The target is a bacterial ATPase, or possibly one domain of it: MAFQGIQATKSYQQINNATPDEIFPLLCPVREKDWIDGWDYTMIFSKSGLVEKGCVFSTPHHGKEPTIWYVTQHDPEHYKVEFVRITPKEEVVRIYIVLEDNHNGSTTANITYEYTGLNDSKNKWIATELDKAFEKTMKGWEKAINHYLEYGEKLFE

The starting design is a 93-residue minibinder: ESVADLLEQLEILATYMRYYMTPAEYAEFLDWLRAQIEYILEHGGEDAEELLEALIEAVKAEMEIRRKRQQAARVARARRRRGRHHHRRRRER

Backbone model:
């Protein structure tokens, strides 16, 4: 029987205490080292040296083959960015972020993660553990970016 | 890297500069950038690609200066709200 991946989509809305112009440039591997504790990346291809449509970067994966990220959408005018990251033999994740100005100095960030398992273990994790793990990840992200927006420095965890 | 590729790089960088400038500064930057590009394309001849590459590096350098200025301003603003002299301790812990 051929392998079948399980796919699940999770969404989260967070409130960031800054304007979309202040937030959107932070959604870039180059800038994420400023606000994500432990962030490490290698830019593989980018015309600008920053996040842009078609750029490729990698992140370490616990001594295994790195996770490869491809930016599929980058629309600064409408504050939209989409990544696809592939962790070989483990998962493919599509990440879509759209910022909406609340017009009161804050922003609603609409975040969507679509997970596809590439093995039986990851399929089981998606089916049984993803809901809690995703919530924890999103709350951690929200805390980290809002700390940076408030204090101009990284939140260490 | 063709002239077309280099112009695309400048376009992308120009959209990023908006985040580091007031609207008035950005309008002035775009006017300046357009004038530089037009001059290079009209008068650069066989040096056009090299001149566009130098322009790209100048824009990247200016962006980095402005980015650091913004970060420093955010840190300073946070320190004034807290009234503390030891913001660095939070990072060192």
């Amino acid at each position: 029987m051929a392998f079948q991946g399980i796919q699940a989509t999770k969404s989260y809305q967070q409130i960031n205490n800054a304007t979309p112009d202040e937030i959107f440039p932070l959604l870039c591997p180059v800038r994420e080292k400023d606000w994500i504790d432990g962030w490490d990346y290698t830019m593989i291809f980018s015309k600008s040296g920053l996040v842009e449509k078609g750029c490729v970067f990698s992140t370490p994966h616990h001594g295994k083959e790195p996770t490869i990220w491809y930016v599929t959408q980058h629309d600064p005018e409408h504050y939209k960015v989409e990544f696809v990251r592939i962790t070989p033999k483990e998962e493919v994740v599509r990440i879509y972020i759209v910022l909406e100005d609340n017009h009161n100095g804050s922003t609603t960030a609409n975040i969507t993660y679509e997970y596809t398992g590439l093995n039986d273990s990851k399929n089981k994790w998606i089916a049984t553990e993803l809901d809690k793990a995703f919530e924890k990840t999103m709350k951690g992200w929200e805390k980290a970016i809002n700390h940076y927006l408030e204090y101009g420095e990284k939140l260490f965890e | 890297e063709s002239v077309a590729d280099l112009l695309e790089q400048l376009e992308i960088l120009a959209t990023y500069m908006r985040y580091y400038m007031t609207p008035a500064e950005y309008a002035e930057f775009l006017d300046w950038l357009r004038a530089q590009i037009e001059y290079i394309l009209e008068h650069g001849g066989e040096d056009a690609e090299e001149l566009l590459e130098a322009l790209i590096e100048a824009v990247k350098a200016e962006m980095e200066i402005r980015r650091k200025r913004q970060q420093a301003a955010r840190v300073a603003r946070a320190r004034r709200r807290r009234g503390r002299h030891h913001h660095r301790r939070r990072r060192e812990r």

All structures and binding effects here are computed predictions, not laboratory measurements.

How do the binder mutations I12→V, L13→D and K60→Y together change predicted affinity? In the binder's first helix, I12 rests against target S48 and E52, and L13 against S48. K60, in the third helix, only grazes S48.

Prediction: They probably lower it sharply, and the starting design remains the best design so far. The variant cannot be placed confidently on the target. Putting a charged aspartate where leucine was packed is a plausible cause, but the mutations' effects cannot be separated.

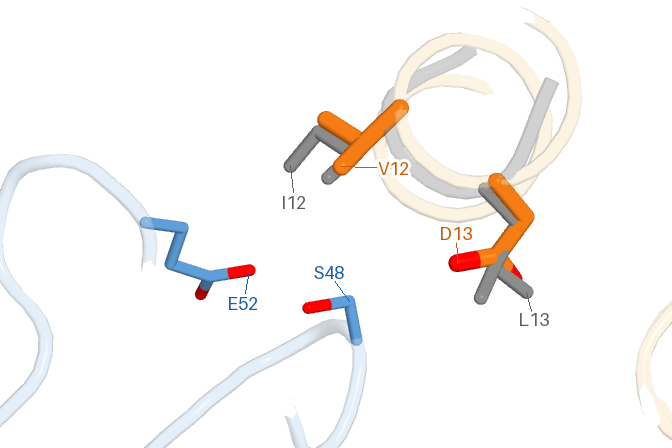
I12→V and L13→D, laid onto the starting pose near target S48 and E52, with old side chains gray, new ones orange and target residues blue. The close-ups each come from a single predicted structure, whose polar contacts are dashed; the text counts only contacts that most of the models share.

If the starting design acquires R67→S, which way would modelled binding move? R67, in the third helix, forms a salt bridge with target D34 while lying against the like-charged target R31.

Prediction: Downward, most likely, so R67 stays. Serine hardly reaches R31 and loses the bridge. The binder shifts, gaining contacts with target P76 and Y148 but giving up some with Y151 and G152. The long arginine and its bridge seem worth the nearby repulsion.

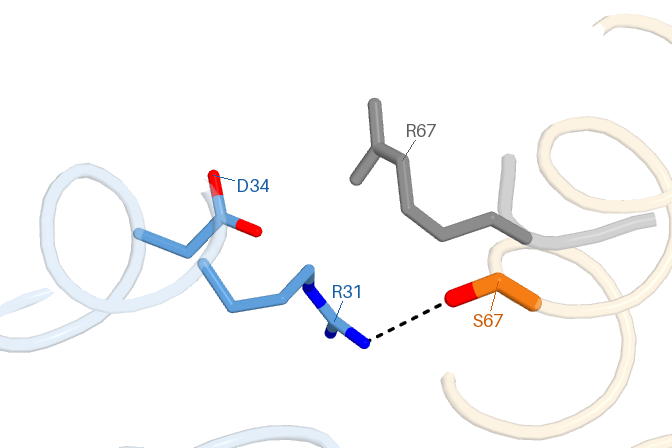
R67→S beside target R31 and D34.

Compared with the starting design, is the Q71→L version expected to bind better? Binder Q71, also in the third helix, just brushes target Y148 and G152.

Prediction: Yes, computed binding improves, and this becomes the best design so far. Leucine settles against both residues, probably because a nonpolar side chain suits the surface formed by a tyrosine ring and a glycine. Nearby, binder R74 picks up target N17 and A18, and binder V75 replaces A78 against target Y151. Both R74 and V75 leave G152.

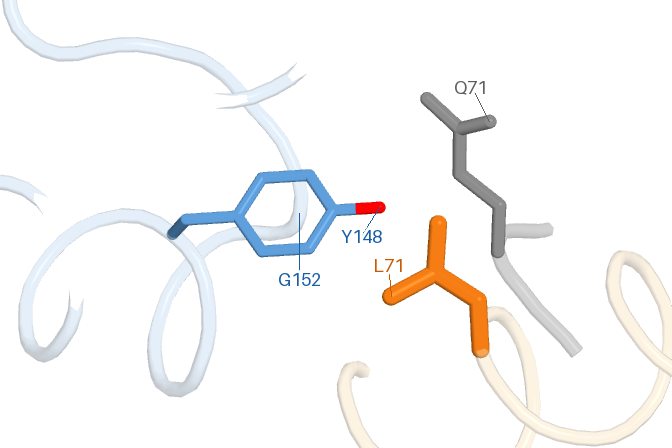
Q71→L beside target Y148 and G152.

If we now make Q9→W, do we lose predicted affinity? Q9, in the binder's first helix, lies against K47 in a target loop.

Prediction: Yes, affinity is expected to fall, so Q9 stays. Tryptophan still touches K47 but finds no new partner, while binder L13 loses contact with target S48. The bulky ring may disturb how the helix sits along this loop.

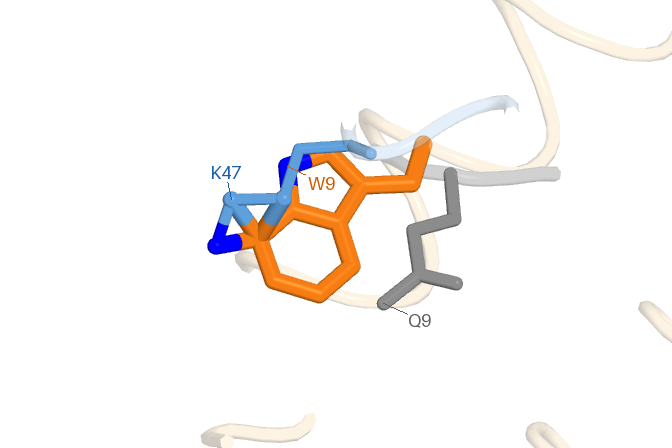
Q9→W beside target K47.

Does the R82→L design gain or lose modelled affinity against the best design so far? R82, late in the binder's third helix, touches target E150 and Y151 and forms a salt bridge with E150.

Prediction: It likely loses affinity, and R82 is kept. Leucine holds on to Y151 but not E150, and binder V75 also slips off Y151. This suggests that the site rewards a positive charge as well as packing.

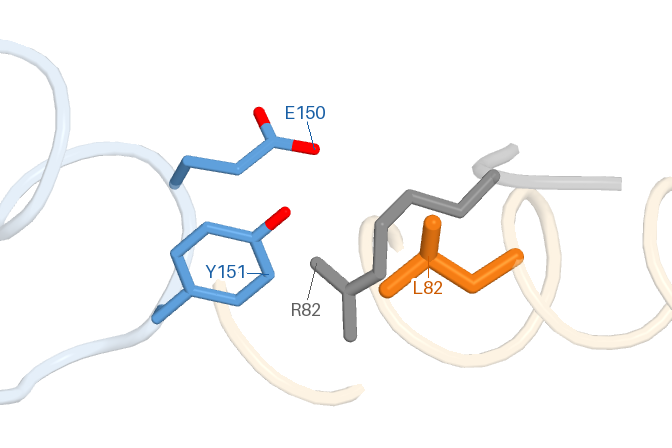
R82→L beside target E150 and Y151.

What do I12→M, R18→P and L71→E together do to predicted affinity? Binder I12 sits against target K47, S48 and E52. R18, in the same helix, forms a salt bridge with target D21, and binder L71 covers target Y148 and G152.

Prediction: They probably lower it greatly, and none is carried forward. No reliable binding arrangement emerges, so there are no new contacts to read. Proline removes a charge and can break a helix, and glutamate brings a charge where leucine fared well, but no single mutation can be blamed.

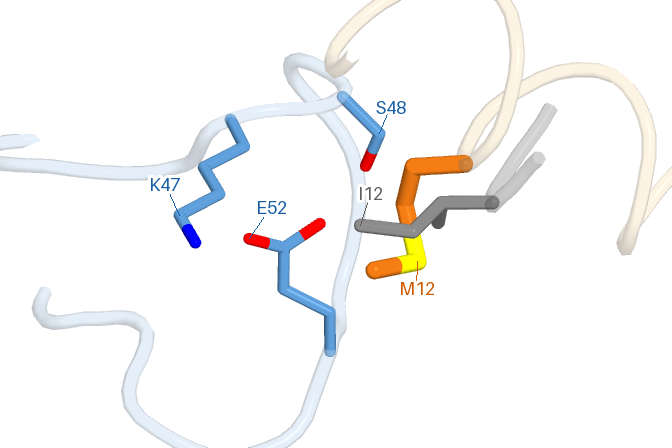
I12→M beside target K47, S48 and E52.

Suppose the best design so far acquires L71→H, replacing the leucine against target Y148 and G152. Where would computed binding go?

Prediction: Most likely down, so L71 stays. Histidine touches both residues and adds hydrogen bonds to Y148 and the G152 backbone. A polar group must shed water to enter an interface, and these bonds may not repay that cost.

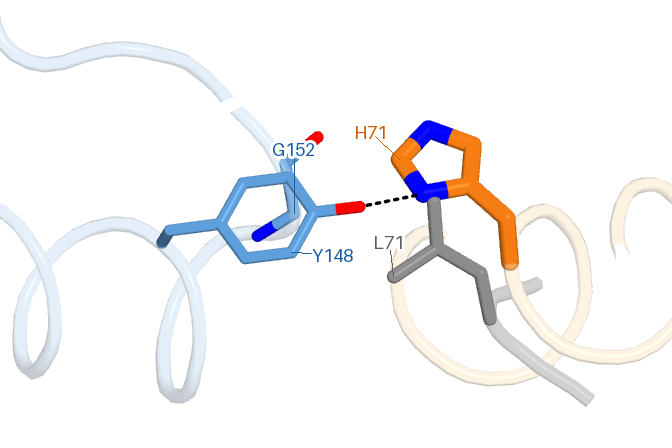
L71→H beside target Y148 and G152.

Does R18→L improve predicted binding over the best design so far? Binder R18 pairs with the negative charge of target D21.

Prediction: No, modelled binding declines, and R18 is retained. Leucine makes no lasting contact with the target, and binder Y16 loses its packing against target H74. The missing salt bridge is the simplest explanation.

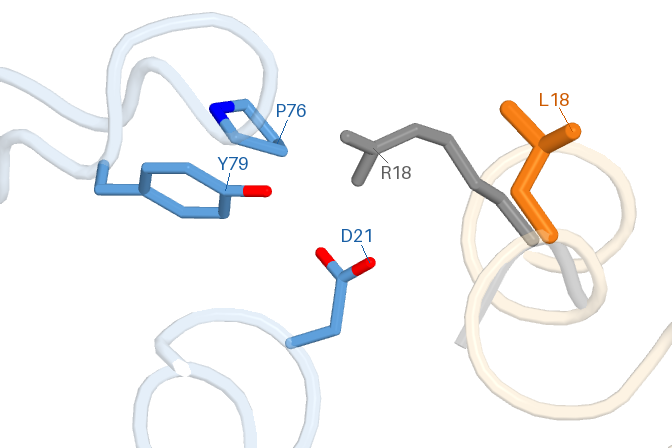
R18→L near target D21, P76 and Y79.

If we combine R18→L, A78→H and R82→V, should we expect to lose affinity? Binder R18 bridges to target D21, A78 only skims target E150, and R82 bridges to E150 while touching target Y151.

Prediction: Yes, computed affinity falls steeply, and the best design so far is unchanged. The variant has no trustworthy placement on the target. Replacing either arginine alone is already unfavorable, so losing both bridges may compound the damage. The part played by H78 is unknown.

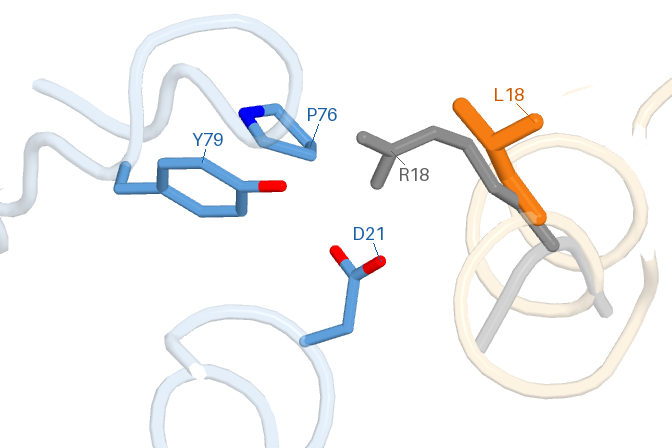
R18→L, from the combined design, near target D21, P76 and Y79.

Does a design with A4→P, Y19→F and L71→Q gain or lose predicted affinity against the best design so far? In the binder's first helix, A4 has no stable target contact, while Y19 lies against target D21, F24 and P25. Binder L71 rests on target Y148 and G152.

Prediction: It probably gains affinity, and all three mutations pass into the new best design so far. P4 makes no stable contact either. F19 keeps the tyrosine's partners and adds target P76. Q71 touches Y148 and hydrogen-bonds to its backbone, but no longer packs against G152. F19 is a plausible source of the gain, though this comparison cannot establish that.

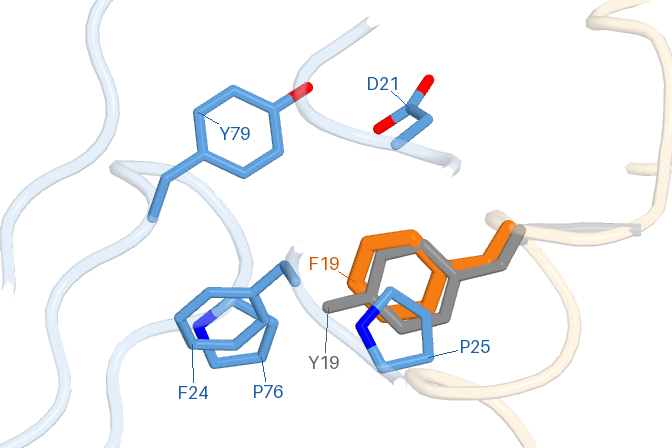
Y19→F among target D21, F24, P25, P76 and Y79.

How does P4→A change modelled affinity? P4 sits near the start of the binder, with no persistent target contact.

Prediction: It probably leaves it about the same, and the best design so far keeps P4. Alanine also finds no partner, which suggests that this position contributes little.

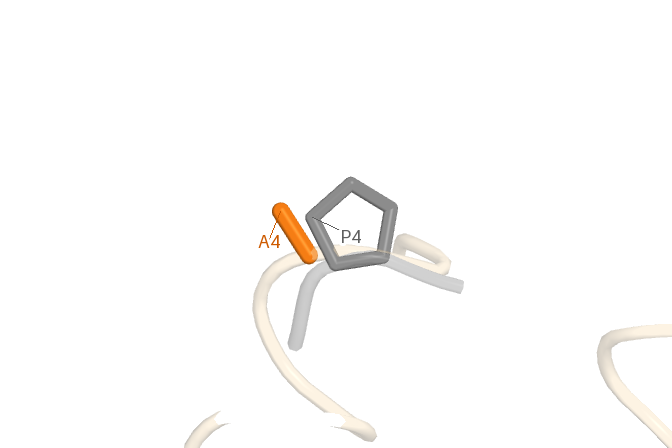
P4→A, with no target residue close enough to be drawn.

If the best design so far takes on Q71→L, which direction would predicted binding move? Binder Q71 currently lies against target Y148 and hydrogen-bonds to its backbone.

Prediction: Upward, most likely, making this the best design so far. Leucine gives up the hydrogen bond and packs against both Y148 and target G152. It has now outranked glutamine in two backgrounds, so the earlier combined design probably improved despite L71→Q.

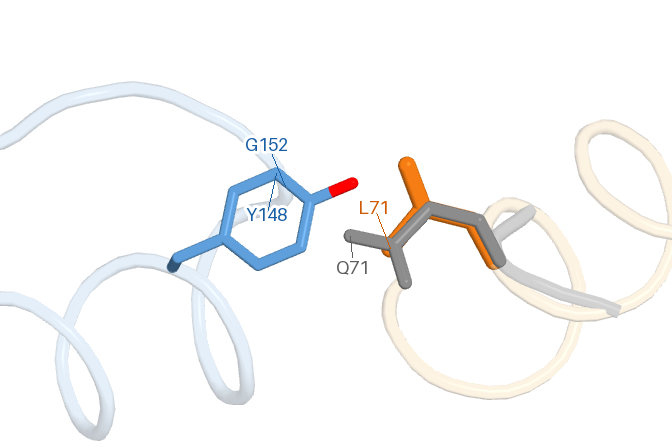
Q71→L next to target Y148 and G152.

Is the R18→M version expected to bind better than the best design so far? Here binder R18 bridges to target D21 and hydrogen-bonds to the backbone of target P76.

Prediction: No, computed binding weakens, so R18 stays. Methionine lies against target P76 and E77, and binder F19 gains target Y79, but the polar interactions disappear. As with leucine, an uncharged side chain seems unable to make up for them.

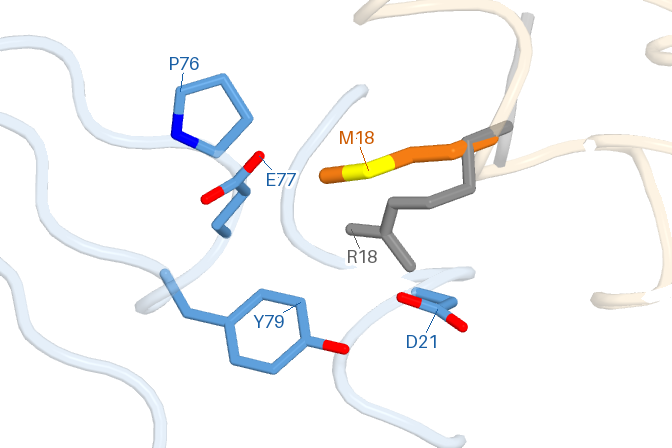
R18→M near target D21, P76, E77 and Y79.

If we make F19→L, do we lose modelled affinity? Binder F19 nestles among target D21, F24, P25 and P76.

Prediction: Yes, affinity likely drops, and F19 is kept. Leucine preserves the other contacts but loses target F24, suggesting that the reach of an aromatic ring matters here.

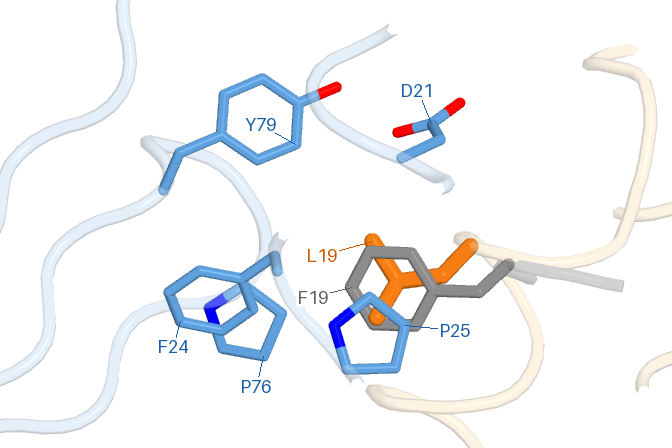
F19→L among target D21, F24, P25, P76 and Y79.

Does the F19→Y design gain or lose predicted affinity against the best design so far? The mutation adds a hydroxyl to the binder ring that touches target D21, F24, P25 and P76.

Prediction: It is expected to lose a great deal, so F19 stays. Tyrosine keeps D21, F24 and P25 but loses P76, and binder Y20 comes away from target P25. The hydroxyl may be hard to fit or bury in this largely nonpolar site. This isolated mutation supports F19 as the source of the earlier combined gain.

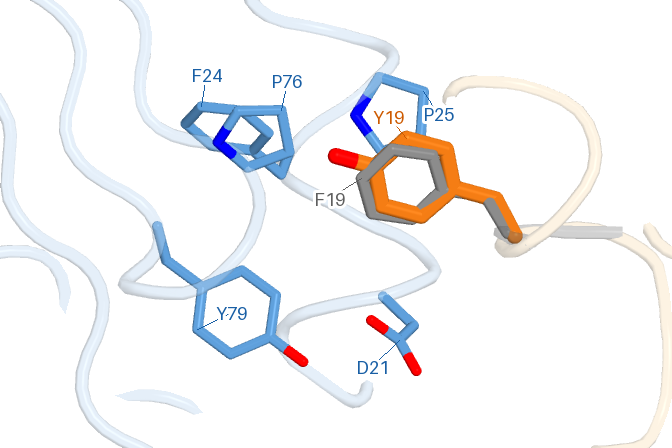
F19→Y among target D21, F24, P25, P76 and Y79.

The best design overall carries A4→P, Y19→F and Q71→L, has a confidently modelled interface, and ranks far above the start in predicted binding: ESVPDLLEQLEILATYMRFYMTPAEYAEFLDWLRAQIEYILEHGGEDAEELLEALIEAVKAEMEIRRKRQLAARVARARRRRGRHHHRRRRER

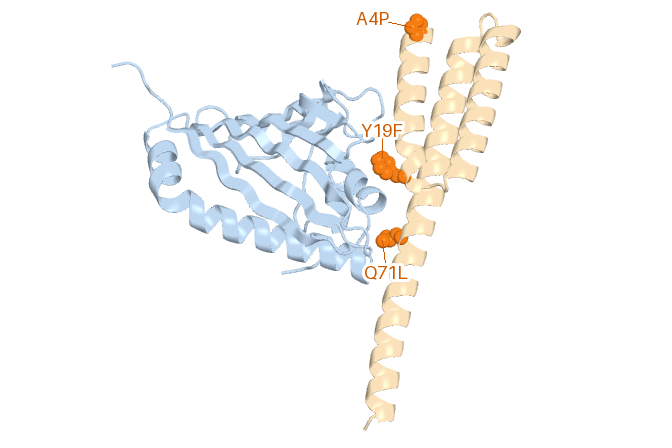
The final complex, with the target pale blue, the binder pale orange and the side chains from A4→P, Y19→F and Q71→L as orange spheres.

Against this target, the predictions favor nonpolar side chains at binder positions 19 and 71. Phenylalanine at 19 suits the site around target F24, P25 and P76 better than tyrosine or leucine. Leucine at 71 suits target Y148 and G152 better than glutamine or histidine, even when those form hydrogen bonds. The predictions also favor arginines at binder positions 18, 67 and 82, facing target D21, D34 and E150 respectively.

The best design also keeps binder Q9, I12 and L13 along the target loop around K47 and S48, although positions 12 and 13 are never varied alone. Binder Y16 against target H74, and the salt bridges from binder E8, R74 and R81 to target K47, E22 and E150, belong to the modelled interface but remain untested. Position 4 accepts alanine or proline. The predictions argue against tryptophan at 9, polar groups at 19 or 71, and trading the salt-bridging arginines for uncharged residues.